# Substitutions in a nanobody against a STAS domain-containing protein

The target was a STAS domain-containing protein from Rhodobacterales.

Target sequence: MSDTTLSLDPKLDLRAAAPLKDAILELRGQDLTLDAAGVTHLGALGLQVIRAAAKTWAADGKTLDLINASNECEDQMILLGFSSKTICQWEAV

Starting nanobody, numbered sequentially along the chain: QVQLQESGGGLVQAGGSLRLSCTTSGFTSSIFAASWFRQAPGEEREFVGAIRWRSGRTDYADSVKGRFTISRDNAKNTFYLQMNSLKTEDTAVYYCAASTRARMSLSPGEYYNYWGQGTQVTVSS

Predicted starting complex, target first:
């Protein structure tokens, strides 16, 4: 099992959506951990990229996790309907 | 031991072209991204452009976009900077760099853990 971690940039907003997507997809095909220690702002488009990744990783049968979110980052996820525990989860119904 | 070595620098007239090469050796971990930076005397090191190693996707500083192209040759462990339509303000020492660690942005120099020694590019009028 490869222990692969992607360090996230401080601002995950509209301008970060493309580079975030590109960095995540570069690591497709393996279990992946998103390290949110440096994140100070999580915008709706940054969150949507992470949600799309959760769908992709679930379809690949690989795990995606997010760790080290600050309380502020956690609050921002909650305002968007998620938490650090749920943002990477994707349930097929 | 990991080594990056630039080559292809030199003197060129404005409007001309030059191709830099960076040969990589000694990597035990996969390269995530490779990049070119430059530094003119008395100035801070400036991001020129980068390539994501697996996908080949590239990104460039606005000052060189449309004129410079980064590519790689996996068979030769080499990546390149093609510089066209050169201007005197492109005069600098050019450095290649590589990272084996995954980062979201490619432009911060501190994200690269391996560096070449630099090659001089001089653009005369």
């Amino acid at each position: 099992m490869s222990d692969t971690t992607l360090s996230l940039d401080p601002k995950l907003d509209l301008r970060a959506a493309a580079p975030l997507k590109d960095a995540i997809l570069e690591l497709r095909g393996q279990d992946l951990t998103l390290d949110a220690a440096g994140v100070t702002h999580l915008g709706a488009l940054g969150l949507q990229v992470i949600r799309a990744a959760a769908k992709t990783w679930a379809a690949d049968g690989k795990t995606l996790d997010l760790i080290n979110a600050s309380n502020e980052c956690e609050d921002q996820m909650i305002l968007l309907g998620f938490s650090s525990k749920t943002i990477c989860q994707w349930e097929a119904v | 031991q990991v080594q990056l070595q630039e080559s292809g620098g030199g003197l060129v007239q404005a409007g001309g072209s030059l191709r830099l090469s960076c040969t990589t050796s000694g990597f035990t971990s996969s390269i995530f991204a490779a990049s070119w930076f430059r530094q003119a005397p008395g100035e801070e090191r400036e991001f020129v452009g980068a390539i994501r190693w697996r996908s080949g996707r590239t990104d460039y500083a606005d000052s060189v976009k449309g004129r410079f192209t980064i590519s790689r040759d996996n068979a030769k462990n080499t990546f390149y900077l093609q510089m066209n339509s050169l201007k005197t303000e492109d005069t600098a020492v050019y450095y290649c760099a590589a990272s084996t660690r995954a980062r979201m942005s490619l432009s911060p120099g501190e994200y690269y853990n391996y560096w070449g020694q630099g090659t001089q590019v001089t653009v005369s009028s």

All structures and outcomes described here were predicted by a model, and none was measured in an experiment.

## Design 1: M104L

Leucine replaced the nanobody's Met104, a CDR3 residue that lay against target Asp9, Leu12 and Leu20. The design scored far below the starting sequence, which remained the working design. No reliable binding mode emerged, suggesting that the site needed methionine's long, unbranched shape as well as its hydrophobicity.

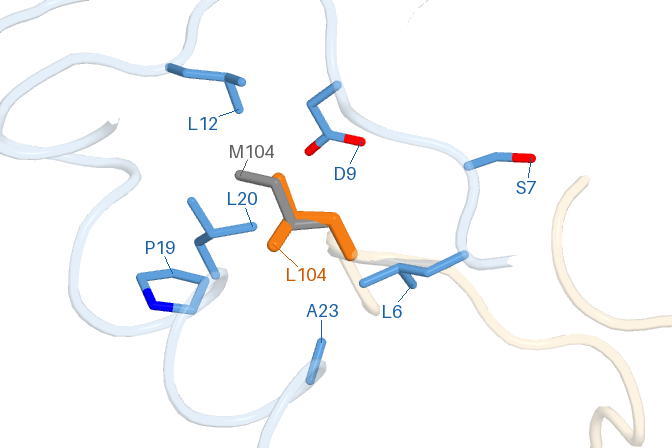
M104L near target Asp9, Leu12 and Leu20, with the old side chain gray, the new one orange and target residues blue. Dashes in these pictures mark polar contacts in a single prediction; the text goes by what most predictions agree on, which may be fewer bonds.

## Design 2: R57T and R103N

In CDR2, Arg57 formed a salt bridge with target Asp22 but also sat near the positively charged Lys21; in CDR3, Arg103 rested on target Ser7. Replacing both was predicted to be beneficial, and this became the working design.

Thr57 still touched Asp22, while Asn103 only grazed target Leu6 and Ser7. Nanobody Met104 gained a backbone hydrogen bond with Ser7, and Ser105 now bonded to target Asp9 through its backbone instead of its side chain. Reduced charge repulsion or a better-seated CDR3 may have helped, but neither substitution was tested alone.

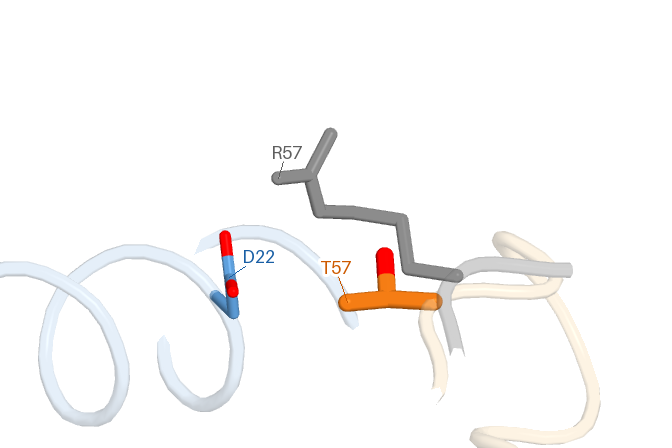
R57T beside target Asp22.

## Design 3: M104A and S105T

Nanobody Met104 now contacted target Leu8, Asp9, Leu12, Ala16, Pro19, Leu20 and Ala23, and its neighbor Ser105 bonded to Asp9. Changing them to alanine and threonine was predicted to destabilize the complex severely, and the pair was discarded. The nanobody could not be placed with confidence. Loss of methionine's broad packing was a plausible cause, although this design did not separate the two effects.

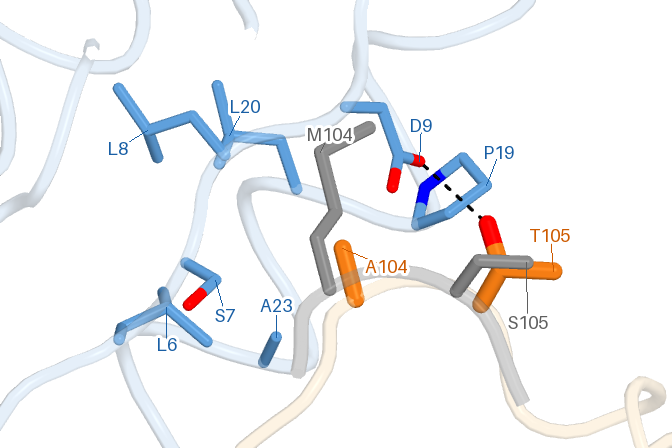
M104A and S105T near target Leu8, Asp9, Pro19 and Leu20.

## Design 4: S105T

Threonine was introduced alone at nanobody Ser105, whose backbone bonded to target Asp9. The substitution was predicted to be roughly neutral, and the working design kept serine. Thr105 hydrogen-bonded to Asp9 and touched target Pro19, and nanobody Tyr111 also bonded to Asp9, but Met104 lost contact with target Leu8 and Pro19. These gains and losses may have balanced. The result pointed to M104A as the harmful substitution in design 3.

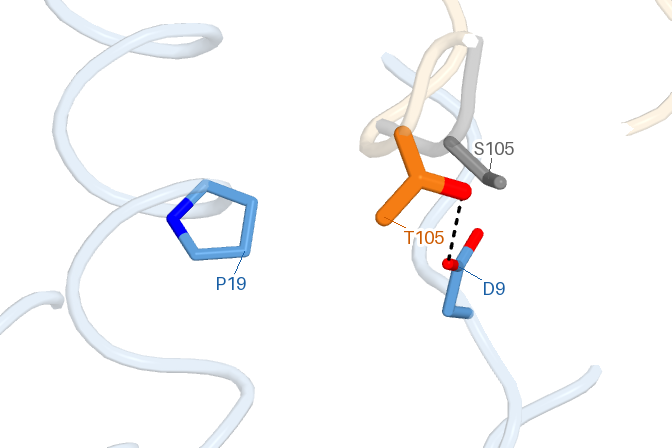
S105T beside target Asp9 and Pro19.

## Design 5: A102S and S105T

In CDR3, Ala102 packed against target Leu6 and paired its backbone with Ser7. It became serine, while Ser105, bonded to target Asp9, became threonine. This combination scored far below the working design and was dropped.

Ser102 kept alanine's contacts and Thr105 bonded to Asp9, but nanobody Thr57 and Met104 lost contact with target Asp22 and Leu8, respectively. Comparison with design 4 implicated A102S, perhaps because a hydroxyl is costly to bury beside a leucine.

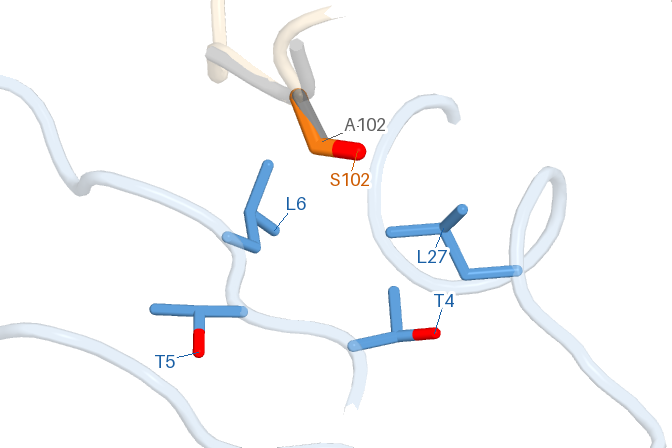
A102S near target Thr5, Leu6 and Leu27.

## Design 6: F32Y

Phe32 in CDR1, which leaned on target Glu26 and Leu27, was changed to tyrosine. The substitution was expected to enhance affinity and joined R57T and R103N in the working design. Tyr32 preserved the packing and added a hydrogen bond to the backbone of target Ala23. The gain probably came from giving an already well-placed ring a hydroxyl within reach of a partner on the helix.

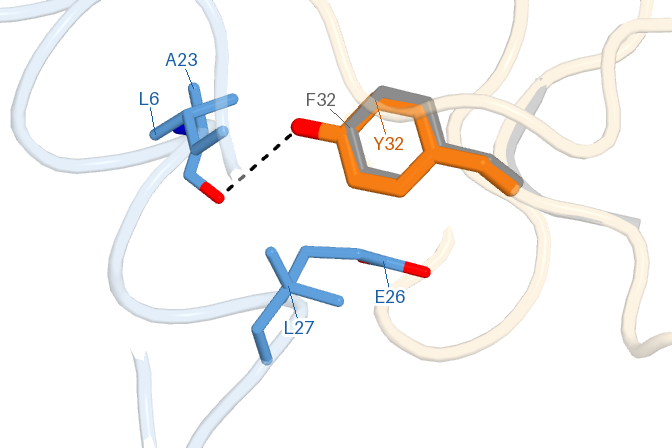
F32Y beside target Ala23, Glu26 and Leu27.

## Design 7: A102I and N103Y

Two CDR3 residues were enlarged: Ala102, which contacted target Leu6 and Ser7, and Asn103, which only brushed them. The result was expected to be a much weaker binder and was not kept. Ile102 additionally reached target Leu27 and Tyr103 lay on Ser7, but nanobody Tyr32 lost its packing against Glu26 and Leu27. The added bulk may have displaced that ring.

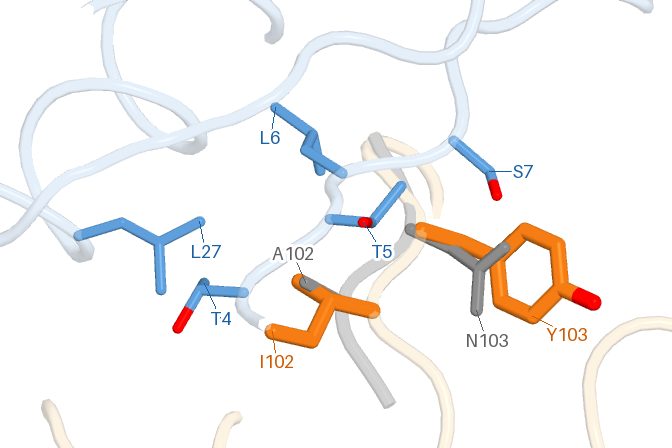
A102I and N103Y near target Leu6, Ser7 and Leu27.

## Design 8: Y32T and S105R

Threonine replaced nanobody Tyr32, which engaged target Ala23, Glu26 and Leu27, and arginine replaced Ser105, bonded to target Asp9. Together they were expected to reduce affinity sharply, so the working design stood.

Arg105 formed a salt bridge with Asp9, but Thr32 scarcely reached the helix, and the hydrogen bonds from nanobody Ser55 to Glu26 and Ala102 to target Ser7 disappeared. The new charge pair apparently could not offset these losses.

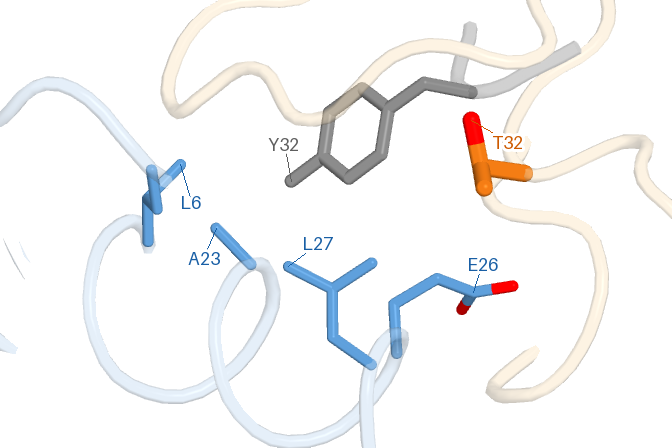
Y32T near target Ala23, Glu26 and Leu27.

## Design 9: M104A

Nanobody Met104, lodged between the target loop carrying Leu8 and Leu12 and the helix carrying Leu20, was shortened to alanine. On its own, this substitution was predicted to be strongly deleterious, and methionine was retained. No dependable complex was obtained, consistent with the long side chain serving as an anchor.

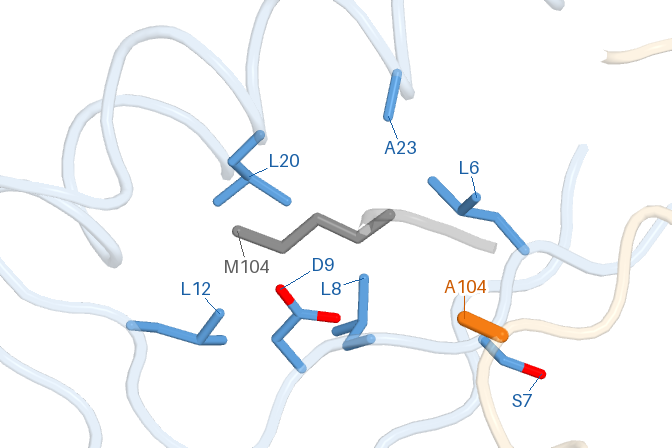
M104A laid onto the working design's pose, near target Leu8, Leu12 and Leu20.

## Design 10: R52S and A102L

Arg52 in CDR2, lying along target Asp22, Ala23 and Glu26, became serine; Ala102, against target Leu6, became leucine. The pair scored far below the working design and was set aside. The nanobody's placement was too uncertain for contacts to explain why. Lost packing at position 52, crowding at 102, or both could have been responsible.

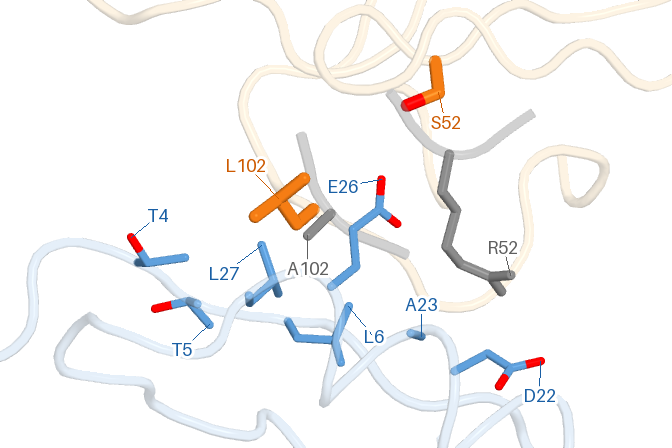
R52S and A102L near target Leu6, Asp22, Ala23 and Glu26.

## Design 11: A102Y

Tyrosine was placed at nanobody Ala102, which met the target strand at Leu6 and Ser7. This was predicted to destabilize the complex greatly, and alanine stayed. The model found no convincing arrangement of the two proteins. Backbone pairing holds chains close together and probably left too little room for a ring.

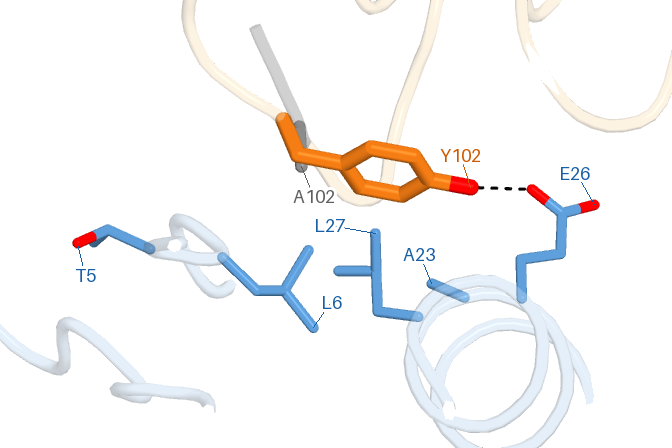
A102Y near target Leu6, Ala23 and Leu27.

## Design 12: A102S and S105T

The substitutions at nanobody Ala102, beside target Leu6 and Ser7, and Ser105, bonded to target Asp9, were repeated with Tyr32 present. The pair scored below the working design and was not adopted. Ser102 kept the strand contacts, and Thr105 and Tyr111 bonded to Asp9, but Thr57 and Met104 parted from target Asp22 and Ala23, respectively. The penalty was milder than in design 5, yet again suggested that serine suited position 102 less well than alanine.

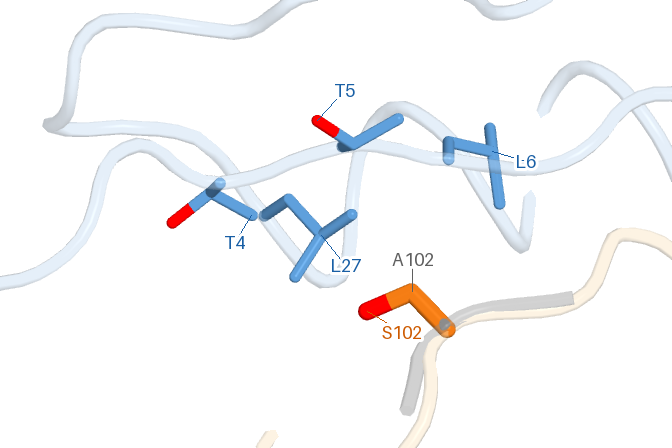
A102S with target Thr4, Thr5, Leu6 and Leu27.

## Design 13: Y32N

Asparagine replaced nanobody Tyr32, whose ring covered target Glu26 and Leu27 and whose hydroxyl bonded to Ala23. A large reduction in affinity was expected, so tyrosine remained. Asn32 made only glancing contact, and nanobody Ala102 lost its backbone bond to target Ser7, although Arg54 gained a salt bridge with Glu26. The same backbone bond had broken in design 8, suggesting that the ring also helped position CDR3.

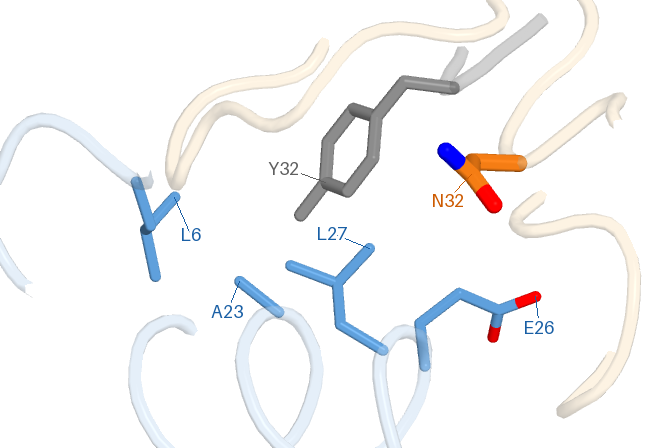
Y32N near target Ala23, Glu26 and Leu27.

## Design 14: Y32V and M104V

Valine replaced both nanobody Tyr32, on target Glu26 and Leu27, and Met104, among target Leu8, Leu12 and Leu20. The design was expected to be a far weaker binder and was rejected. It yielded no trustworthy binding geometry. Valine was probably too short for either site, though the individual effects were not resolved.

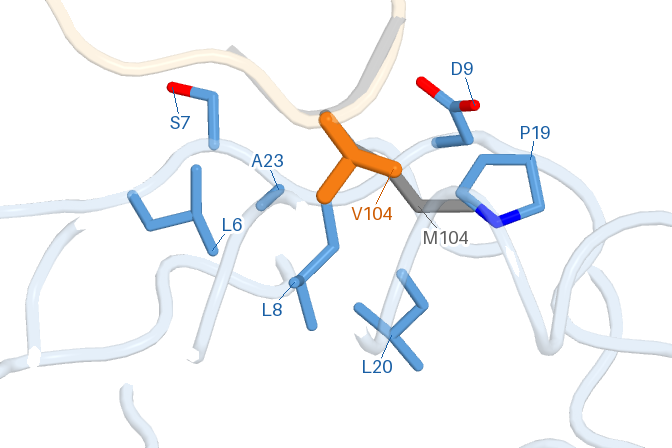
M104V near target Leu8, Asp9 and Leu20.

## Design 15: R54S and S105T

The side chain of Arg54 in CDR2 lay against target Glu26 and hydrogen-bonded to the backbones of Glu26 and Arg28. It became serine, while Ser105, bonded to target Asp9, became threonine. The combination was predicted to be highly deleterious and was not carried forward.

Ser54 kept only its own backbone bond to Glu26, while Thr105 made the contacts seen in design 4. Because S105T had been roughly neutral in that earlier background, losing arginine's interactions was the likelier cause.

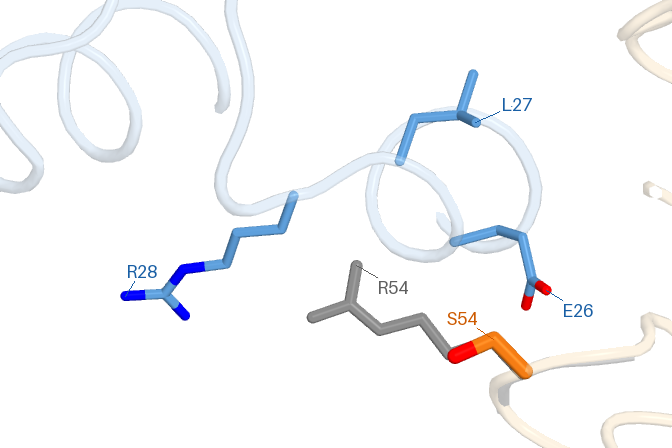
R54S beside target Glu26, Leu27 and Arg28.

## Design 16: S105Y

Nanobody Ser105, with its backbone bond to target Asp9, was exchanged for tyrosine. The variant scored far below the working design, which was left unchanged. Tyr105 rested on target Asp9 and Pro19, but the hydrogen bond vanished, as did the backbone pairing of Met104 with target Ser7. Nanobody Tyr32 and Thr57 also lost contacts, so accommodating the ring may have shifted the whole interface.

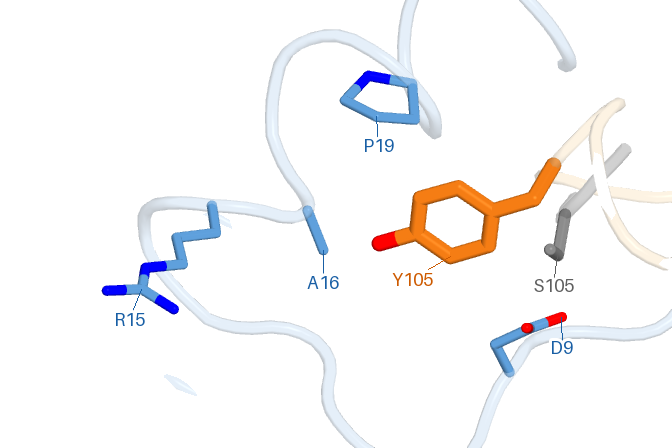
S105Y near target Asp9, Arg15, Ala16 and Pro19.

## Design 17: M104N

Asparagine replaced nanobody Met104 in the largely hydrophobic site lined by target Leu8, Leu12 and Leu20. The substitution was expected to reduce affinity greatly and was discarded. Asn104 kept the pairing with target Ser7 and bonded to the backbone of Asp9, but no longer reached Leu12, Ala16, Pro19 or Ala23. A polar bond seemed a poor exchange for that packing.

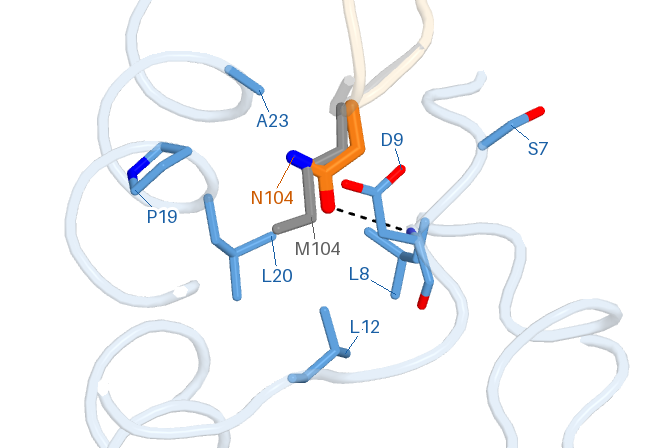
M104N among target Leu8, Asp9, Leu12 and Leu20.

## The final design and the target's preferences

Design 6, carrying F32Y, R57T and R103N, was the best overall. It scored far above the starting nanobody, and its interface was predicted with confidence.

Final sequence: QVQLQESGGGLVQAGGSLRLSCTTSGFTSSIYAASWFRQAPGEEREFVGAIRWRSGTTDYADSVKGRFTISRDNAKNTFYLQMNSLKTEDTAVYYCAASTRANMSLSPGEYYNYWGQGTQVTVSS

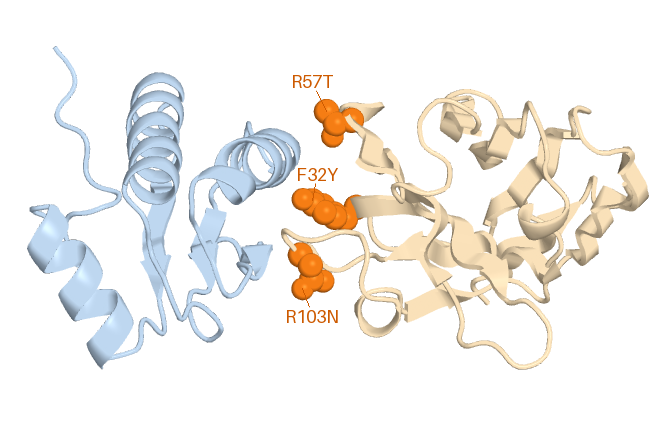
The final complex, with the target pale blue, the nanobody pale orange and side chains that differ from the start as orange spheres.

The predictions favored methionine at nanobody position 104, reaching between the target's loop and helix; leucine, alanine and asparagine each fared far worse. At position 32 they favored an aromatic ring against target Glu26 and Leu27, preferably tyrosine with its bond to Ala23. Position 102 was best left small and nonpolar, as alanine paired with target Ser7, and position 105 accepted serine or threonine beside target Asp9.

In CDR2, the favored design retained Arg52, Arg54 and the hydrogen bonds from residues 53 to 55 to target Glu26, although neither arginine was replaced alone. Thr57 and Asn103 were likewise supported only as a pair. The predictions argued against shortening residues 32 or 104 and against adding bulk at 102 or 105, even when doing so created a new contact.